Target, a HEAT repeat domain-containing protein from Enterobacteriaceae: MNSYNKNLFELFYTKKITFCELKKRFDTNKKDITLCLYEDLKQAKNEHSSEDVESIIILLFECKEINRDNLIDILCELLLEPWHYKHEDIARLLQEWKKPQAVQSLFEACTMKFDYLDFDDSYALAIKCIWALGDIATKESFEKLKLLSKSNNTVIKENACHQLKKHSIT

Starting design, an 85-residue minibinder: QPIHLTAAELIEVMARLSRAEAERTGIDPTRSSPYYREPRGPRLLKRDGNLYVVFNGREYGPFPLEDYSDEDLAEIRAFAREHRN

Co-folded model of the target and the binder:
């Protein structure tokens, strides 16, 4: 993310501008918004910039004019990257987008251990990934949910069983 | 800026947050449920050598991890688990 856009986000985080003002002033470098966000996510991944991931995720929730097919693969990559703190937000984006391409990454994320979540006994990331798998509702997502329904972790097991029951999967 | 609480003081913060939420909503935050997407009640995150308490989307901290023994962390973690859905 360029220095101008990083400064816009700093002004937004410190409540000096509104999100509407940030969106209006956001520099796409004369590119399509989808391409701009893709390049910014690739740069954030290469640099391990957790701050850029956080900022771009806010835009992905608020922008309706993006082509989700062009962003799904980089989001699935980031879902498995340990250096940022936005895994749960990515899982929620993938739940909303319902793209079958996310099934494998969501399944893997259910059992990943990220250091910043080490003390989080709620299993909130795993729960969000399981609900996303249920909402994607493909043959492959239900096969992953069947595997998760046999987990030794009761939270994972119960949530996976709930999704299978909700969709009448035997 | 780091916040230096004892384990007992941090547990009291989580207890006060849980009581306030129970009074506001009428929902018992000590009941767990796999049937909703967002956990209610306190969560514990660690980041950059600090502990954070997350409750209703609000983050409380930083609480330096160096302030807590392994026994302290086990007690804090057990309380958060018991007072979460």
């Amino acid at each position: 993310m360029n220095s101008y856009n990083k400064n816009l986000f700093e002004l937004f985080y410190t409540k000096k501008i509104t999100f509407c003002e940030l969106k209006k002033r956001f520099d796409t470098n004369k590119k399509d918004i989808t391409l701009c966000l893709y390049e910014d996510l690739k740069q954030a991944k290469n640099e391990h910039s957790s701050e850029d991931v956080e900022s771009i995720i806010i835009l992905l929730f608020e922008c309706k004019e993006i082509n989700r097919d062009n962003l799904i693969d980089i989001l699935c990559e980031l879902l498995l990257e340990p250096w940022h703190y936005k895994h749960e937000d990515i899982a929620r984006l993938l739940q909303e987008w319902k793209k079958p391409q996310a099934v494998q990454s969501l399944f893997e994320a259910c059992t990943m251990k990220f250091d910043y979540l080490d003390f989080d006994d709620s299993y909130a990331l795993a729960i969000k990934c399981i609900w996303a798998l249920g909402d994607i509702a493909t043959k492959e997502s239900f096969e992953k949910l069947k595997l998760l329904s046999k987990s030794n972790n009761t939270v994972i097991k119960e949530n996976a069983c709930h999704q299978l029951k909700k969709h009448s999967i035997t | 800026q780091p916040i230096h609480l004892t384990a007992a003081e941090l547990i009291e913060v989580m207890a006060r947050l849980s009581r306030a939420e129970a009074e506001r909503t009428g929902i018992d935050p000590t009941r767990s449920s796999p049937y909703y997407r967002e956990p209610r009640g306190p969560r514990l995150l660690k980041r950059d050598g600090n502990l954070y308490v997350v409750f209703n989307g609000r983050e409380y901290g930083p609480f330096p991890l160096e302030d807590y023994s392994d026994e302290d962390l086990a007690e804090i973690r057990a309380f958060a688990r018991e007072h979460r859905n």

The target site includes an acid-rich stretch from Asp115 to Ser122, containing Phe119, and a helical surface bearing Glu88, Arg92, Lys128, Trp131 and His162. The binder meets it with a long loop, two strands and its second helix. All mutations are in the binder. Every structure and every gain, loss or tie below is computed, not measured.

## Variant 1

Can I order Arg37Lys with Leu51Phe without worrying about losing binding?

Result: Yes, predicted binding holds steady. Lys37, in the long loop, keeps arginine's hydrogen bond to target Gln95 and its packing on Trp131. On the second strand, Phe51 only grazes target Phe119, which leucine packs against. Neither mutation is kept.

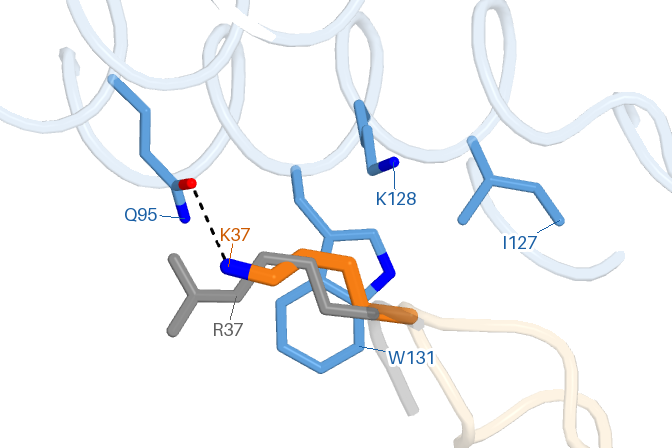
Arg37Lys near target Gln95, Lys128 and Trp131, with the old side chain gray, the new orange and target residues blue. Dashes in these pictures mark polar contacts in a single prediction; the text follows the consensus of the predictions, so the two can differ.

## Variant 2

True or false: compared with the running best, Arg84Ser with Asn85Gln changes binding very little.

Result: False; predicted binding improves, and both mutations are carried forward. At the binder's tail, Ser84 gives up arginine's backbone hydrogen bond and packing with target Asp121, while Gln85 merely brushes the target. Binder Arg81 gains packing on Asp121, but the contacts do not clearly explain the improvement.

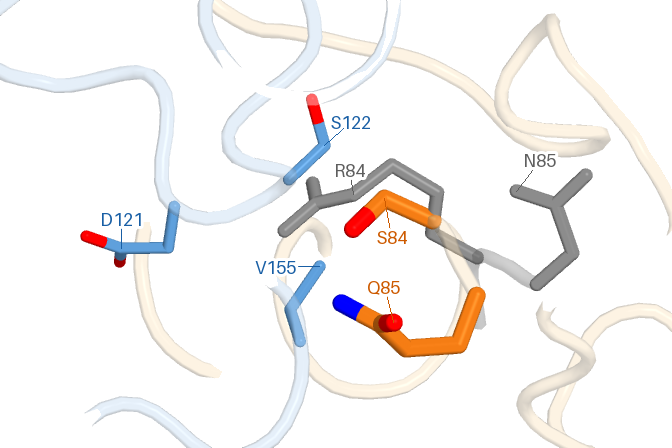
Arg84Ser and Asn85Gln beside target Asp121, Ser122 and Val155.

## Variant 3

Assuming Arg43Lys were built, would it beat the running best?

Result: Probably not; it is predicted to fall far short, with no reliable binding pose. On the first strand, Arg43 forms salt bridges with target Glu88 and Asp120 and hydrogen-bonds to Ser122. Lysine keeps the charge, but probably cannot span both acids as arginine's broad guanidinium group does.

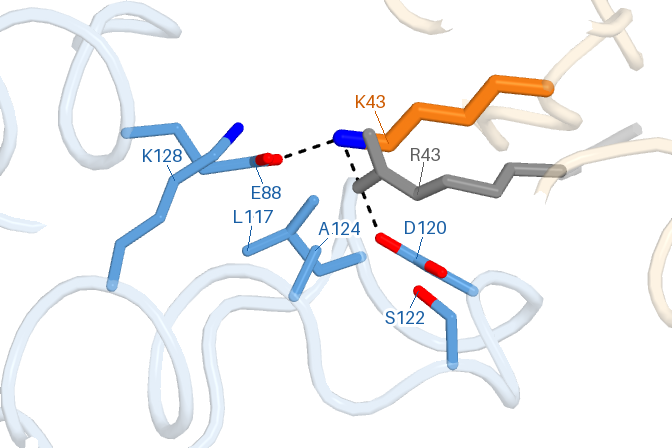
Arg43Lys among target Glu88, Asp120, Ser122 and Lys128.

## Variant 4

Does Tyr35Phe with Arg77Lys enhance binding?

Result: No, it sharply reduces predicted binding. Loop residue 35 still packs on target His162. On the second helix, Lys77 keeps contact with target Phe119 but loses arginine's salt bridge to Asp121 and hydrogen bond to the Asp118 backbone. That loss is the likelier cause, though the mutations are not separated.

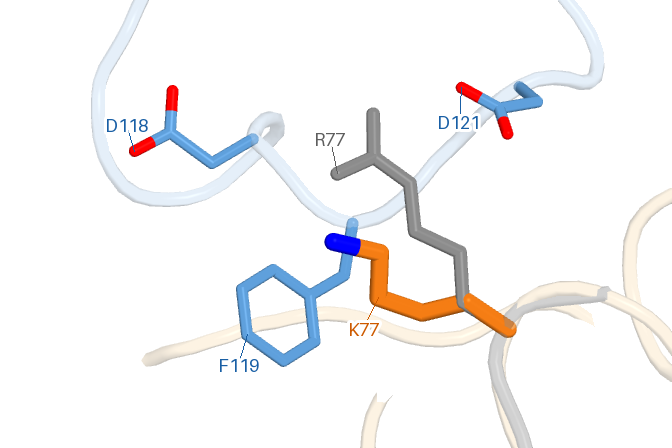
Arg77Lys beside target Asp118, Phe119 and Asp121.

## Variant 5

Can I order Arg77His with Arg81Ile without risking binding?

Result: No, predicted binding drops steeply, and no pose is dependable. Both helix arginines lie against target Asp121. Histidine is shorter and mostly neutral, and isoleucine is nonpolar, so the pair probably leaves that acid without a charged partner.

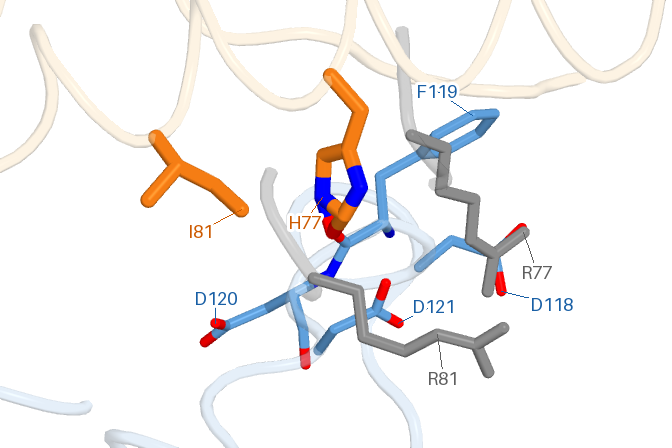
Arg77His and Arg81Ile near target Asp118, Phe119 and Asp121.

## Variant 6

True or false: Leu73Gln with Arg77Tyr leaves binding nearly unchanged.

Result: False; predicted binding deteriorates greatly, and the binder finds no convincing placement. Glutamine puts a polar group where the helix packs on target Phe119, and tyrosine cannot form the salt bridge to Asp121. Either change could be responsible.

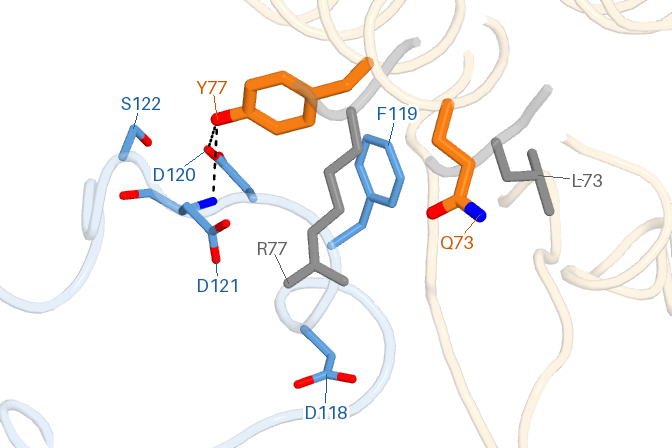
Leu73Gln and Arg77Tyr near target Asp118, Phe119 and Asp121.

## Variant 7

If Leu44Glu were built, would it outbind the running best?

Result: Probably not; it is predicted to be much weaker, with its pose uncertain. Strand residue Leu44 packs on target Phe119 and makes a backbone hydrogen bond with Asp120. A carboxylate likely suits neither the aromatic ring nor the surrounding acids.

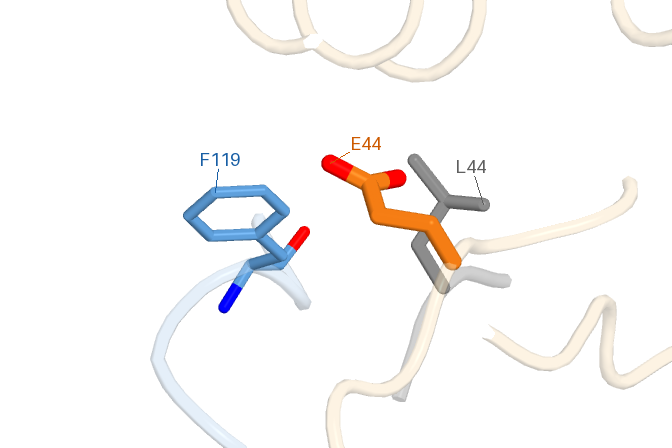
Leu44Glu, laid onto the earlier design's pose, beside target Phe119.

## Variant 8

Does Arg81Tyr with Gln85Val strengthen binding?

Result: No, it reduces predicted binding. Tyr81 still packs on target Asp121, and Val85 adds packing on Ser122. Removing a positive charge beside the acidic loop may cost more than that contact supplies.

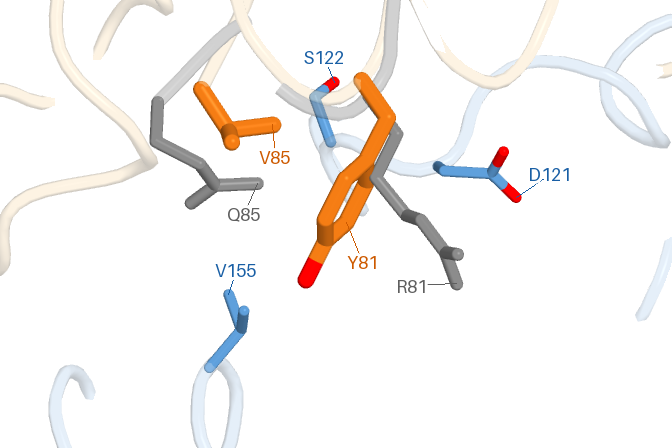
Arg81Tyr and Gln85Val near target Asp121, Ser122 and Val155.

## Variant 9

Can I order Pro39Gln and expect to keep binding?

Result: No, binding is expected to drop. Pro39 packs on target Ser122 and Ala124, whereas glutamine makes no lasting contact. Binder Pro34 also loses its packing on target Glu158 and Asn159, suggesting that the rigid ring at 39 helps shape the whole loop.

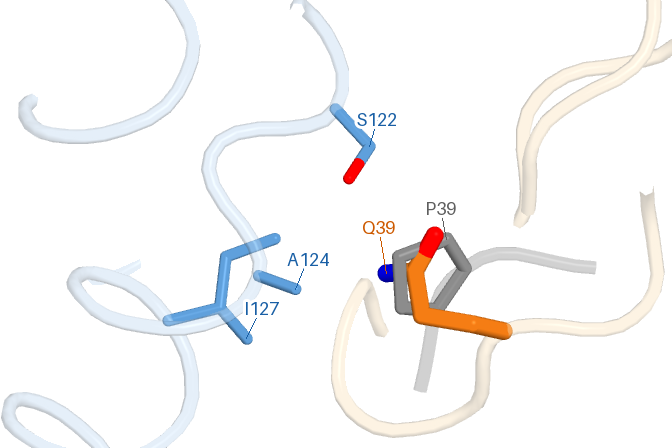
Pro39Gln near target Ser122, Ala124 and Ile127.

## Variant 10

True or false: Lys46Leu with Arg47Glu makes little difference to binding.

Result: False; predicted binding deteriorates sharply. On the first strand, Leu46 keeps the backbone hydrogen bond with target Tyr116 but loses lysine's salt bridges to Asp115 and Asp118. Glu47 still packs on target Tyr85. Both mutations make the strand less positive, which probably fits this acidic surface poorly.

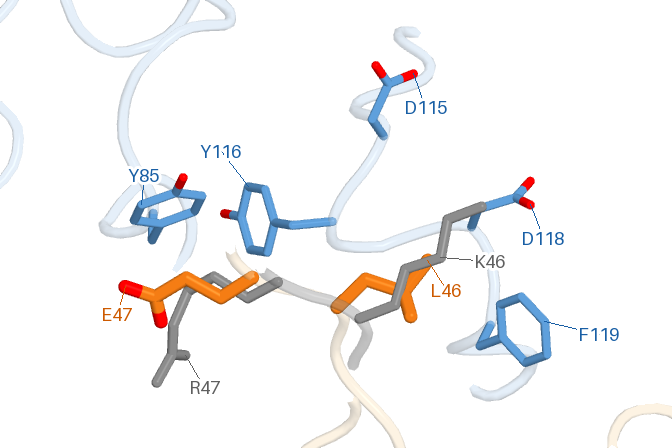
Lys46Leu and Arg47Glu near target Tyr85, Asp115, Tyr116 and Asp118.

## Variant 11

Would Lys46Glu alone, once built, beat the running best?

Result: Probably not; predicted binding is far weaker, and no trustworthy pose emerges. Glutamate would face target Asp115 and Asp118, likely turning attraction into repulsion. Together with the leucine variant, this argues for a positive charge at 46.

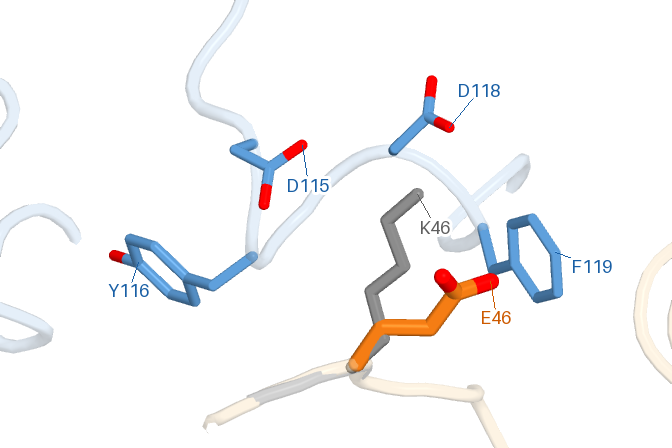
Lys46Glu, laid onto the earlier design's pose, near target Asp115 and Asp118.

## Variant 12

Does Asp70Ala with Leu73Val enhance binding?

Result: Yes, it enhances predicted binding, and both helix mutations join the running best. Val73 packs on target Phe119 as leucine does, while residue 70 has no persistent target contact in either form. Dropping an acid may help against an acidic site, but the contacts show no clear cause.

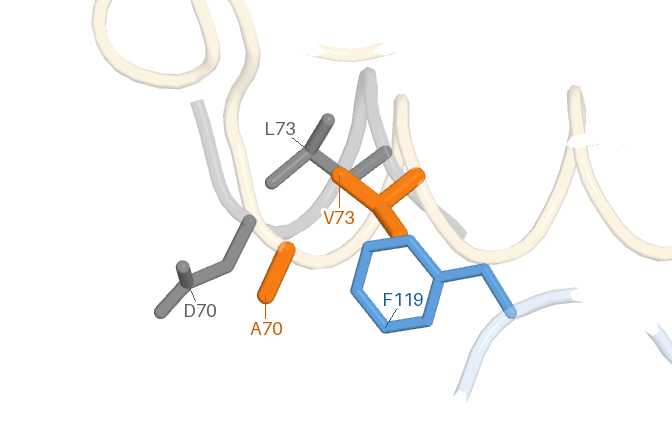
Asp70Ala and Leu73Val, with target Phe119.

## Variant 13

Can I order Arg37Asp without worrying about losing binding?

Result: Yes, predicted binding improves, and Asp37 is carried forward. Arg37 hydrogen-bonds to target Gln95 but sits close to the like-charged Arg92. Aspartate gives up the Gln95 bond, forms a salt bridge and a backbone hydrogen bond with Arg92, and still packs on Trp131. Replacing repulsion with attraction plausibly explains the gain, and fits the earlier tie with lysine here.

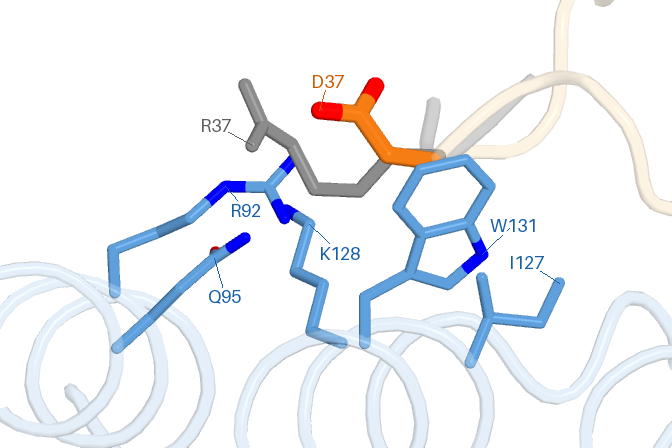
Arg37Asp among target Arg92, Gln95, Lys128 and Trp131.

## Variant 14

True or false: Leu45Ile changes binding very little.

Result: True, as predicted here, and Leu45 stays. Leucine packs on target Tyr116, while isoleucine only skims Tyr116 and Leu117. The neighboring binder Lys46 gains packing, which may compensate.

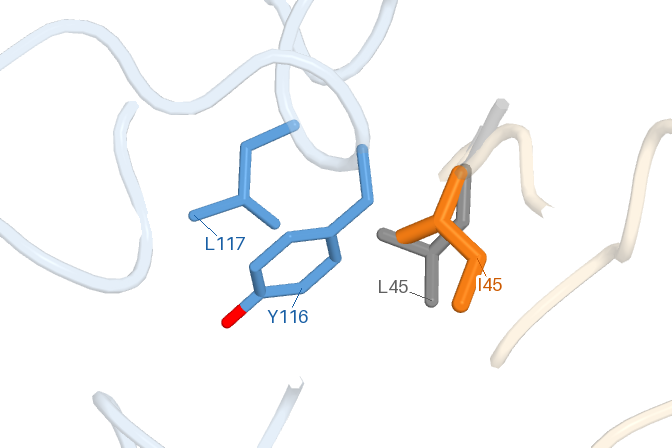
Leu45Ile beside target Tyr116 and Leu117.

## Variant 15

Assuming Asp37Asn with Glu38Ala were built, would it beat the running best?

Result: Probably not; it is predicted to fall short. Asn37 hydrogen-bonds to target Gln95 but loses both links to Arg92, and Ala38 loses glutamate's salt bridges to Arg92 and Lys128. This basic patch seems to favor acidic partners, though each mutation's share is unknown.

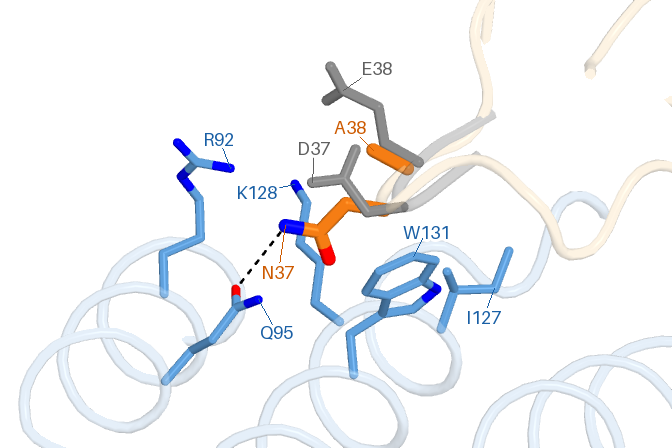
Asp37Asn and Glu38Ala near target Arg92, Gln95 and Lys128.

## Variant 16

Does Gly49Asp with Tyr68Phe enhance binding?

Result: No, predicted binding is essentially unaltered, and neither is kept. Both positions lie in loops with no sustained target contact before or after, which probably explains the tie.

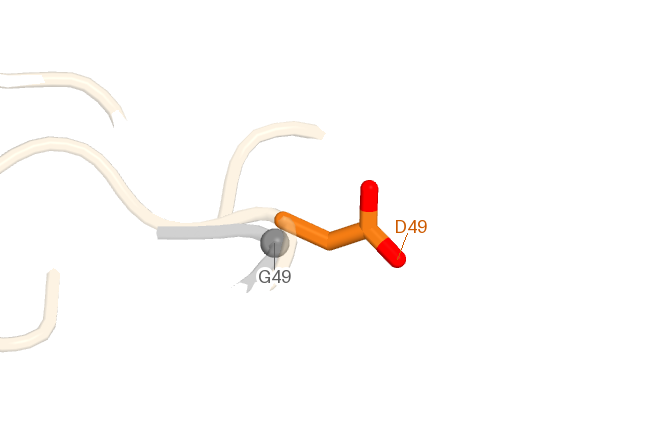
Gly49Asp, with no target residue close enough to draw.

## Variant 17

Can I order Tyr35Asn with Gln85Ile without sacrificing binding?

Result: Yes, binding is expected to hold steady, and the running best stands. Asn35 reduces tyrosine's packing on target His162 to a light touch, while Ile85 gains packing on Asp121, Ser122 and Val155. The effects may cancel, or both may be small.

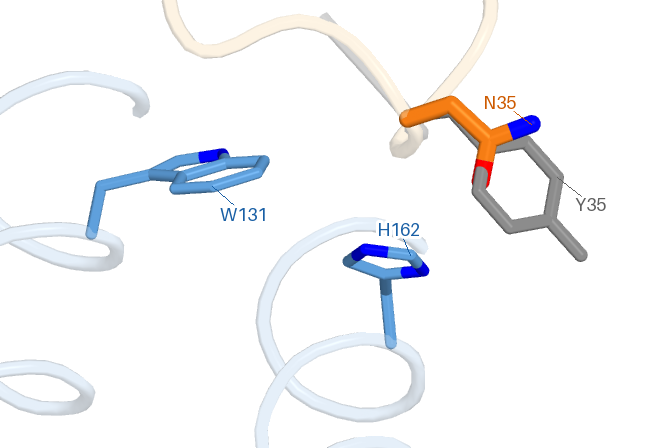
Tyr35Asn near target Trp131 and His162.

## Variant 18

True or false: Pro39Ala with Leu65Met hardly affects binding.

Result: False; predicted binding deteriorates greatly. Ala39 loses proline's packing on target Ser122, Ala124 and Ile127, while loop residue Met65 packs more fully on Phe119 than leucine does. Since Pro39Gln alone also lowers predicted binding, the missing proline is the main suspect.

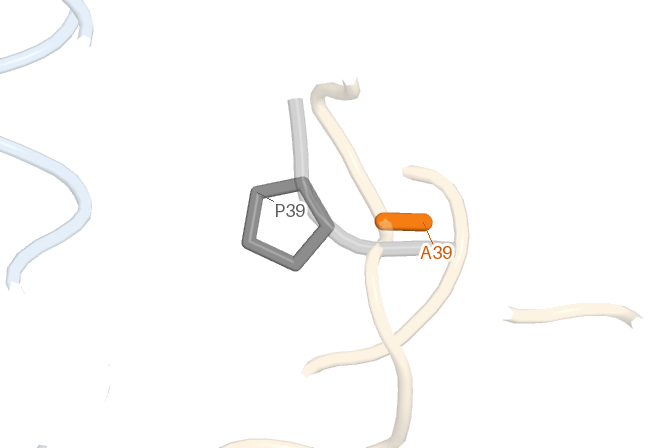
Pro39Ala, with the old binder laid onto the new pose and no target residue close enough to draw.

## What the predictions favor

The overall best is variant 13, which carries Arg37Asp, Asp70Ala, Leu73Val, Arg84Ser and Asn85Gln. It is predicted to bind far better than the starting design, with a confidently modelled interface.

Final design: QPIHLTAAELIEVMARLSRAEAERTGIDPTRSSPYYDEPRGPRLLKRDGNLYVVFNGREYGPFPLEDYSAEDVAEIRAFAREHSQ

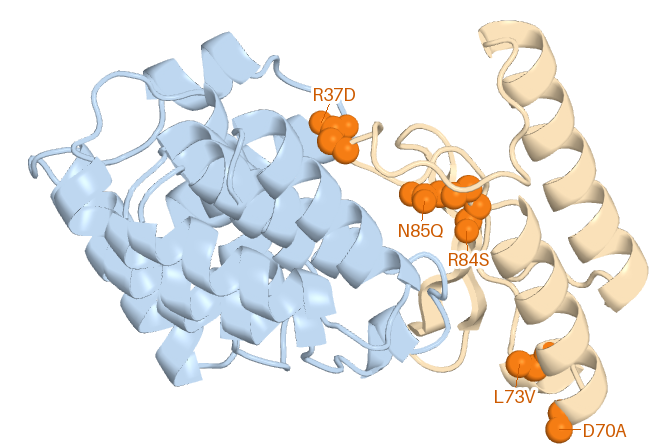
The final complex, with the target pale blue, the binder pale orange and side chains that differ from the start as orange spheres.

The predictions favor matching charge patch by patch. The target's acids call for binder Arg43 against Glu88 and Asp120, Lys46 against Asp115 and Asp118, and Arg77 and Arg81 against Asp121. The target's Arg92 and Lys128 call for the opposite charge, supplied by binder Asp37 and Glu38.

Between these charges, the favored design surrounds target Phe119 with nonpolar Leu44, Leu51 and Val73, and seats Pro39 on target Ser122, Ala124 and Ile127. Binder positions 35, 45, 49, 68 and 85 appear more tolerant.

The predictions disfavor acids at binder positions 44 and 46, replacing Pro39, and removing both acids at 37 and 38. They also warn against treating lysine as equivalent to arginine: the swap is costly alone at 43, and every variant replacing Arg77 fares far worse, though always alongside a second mutation.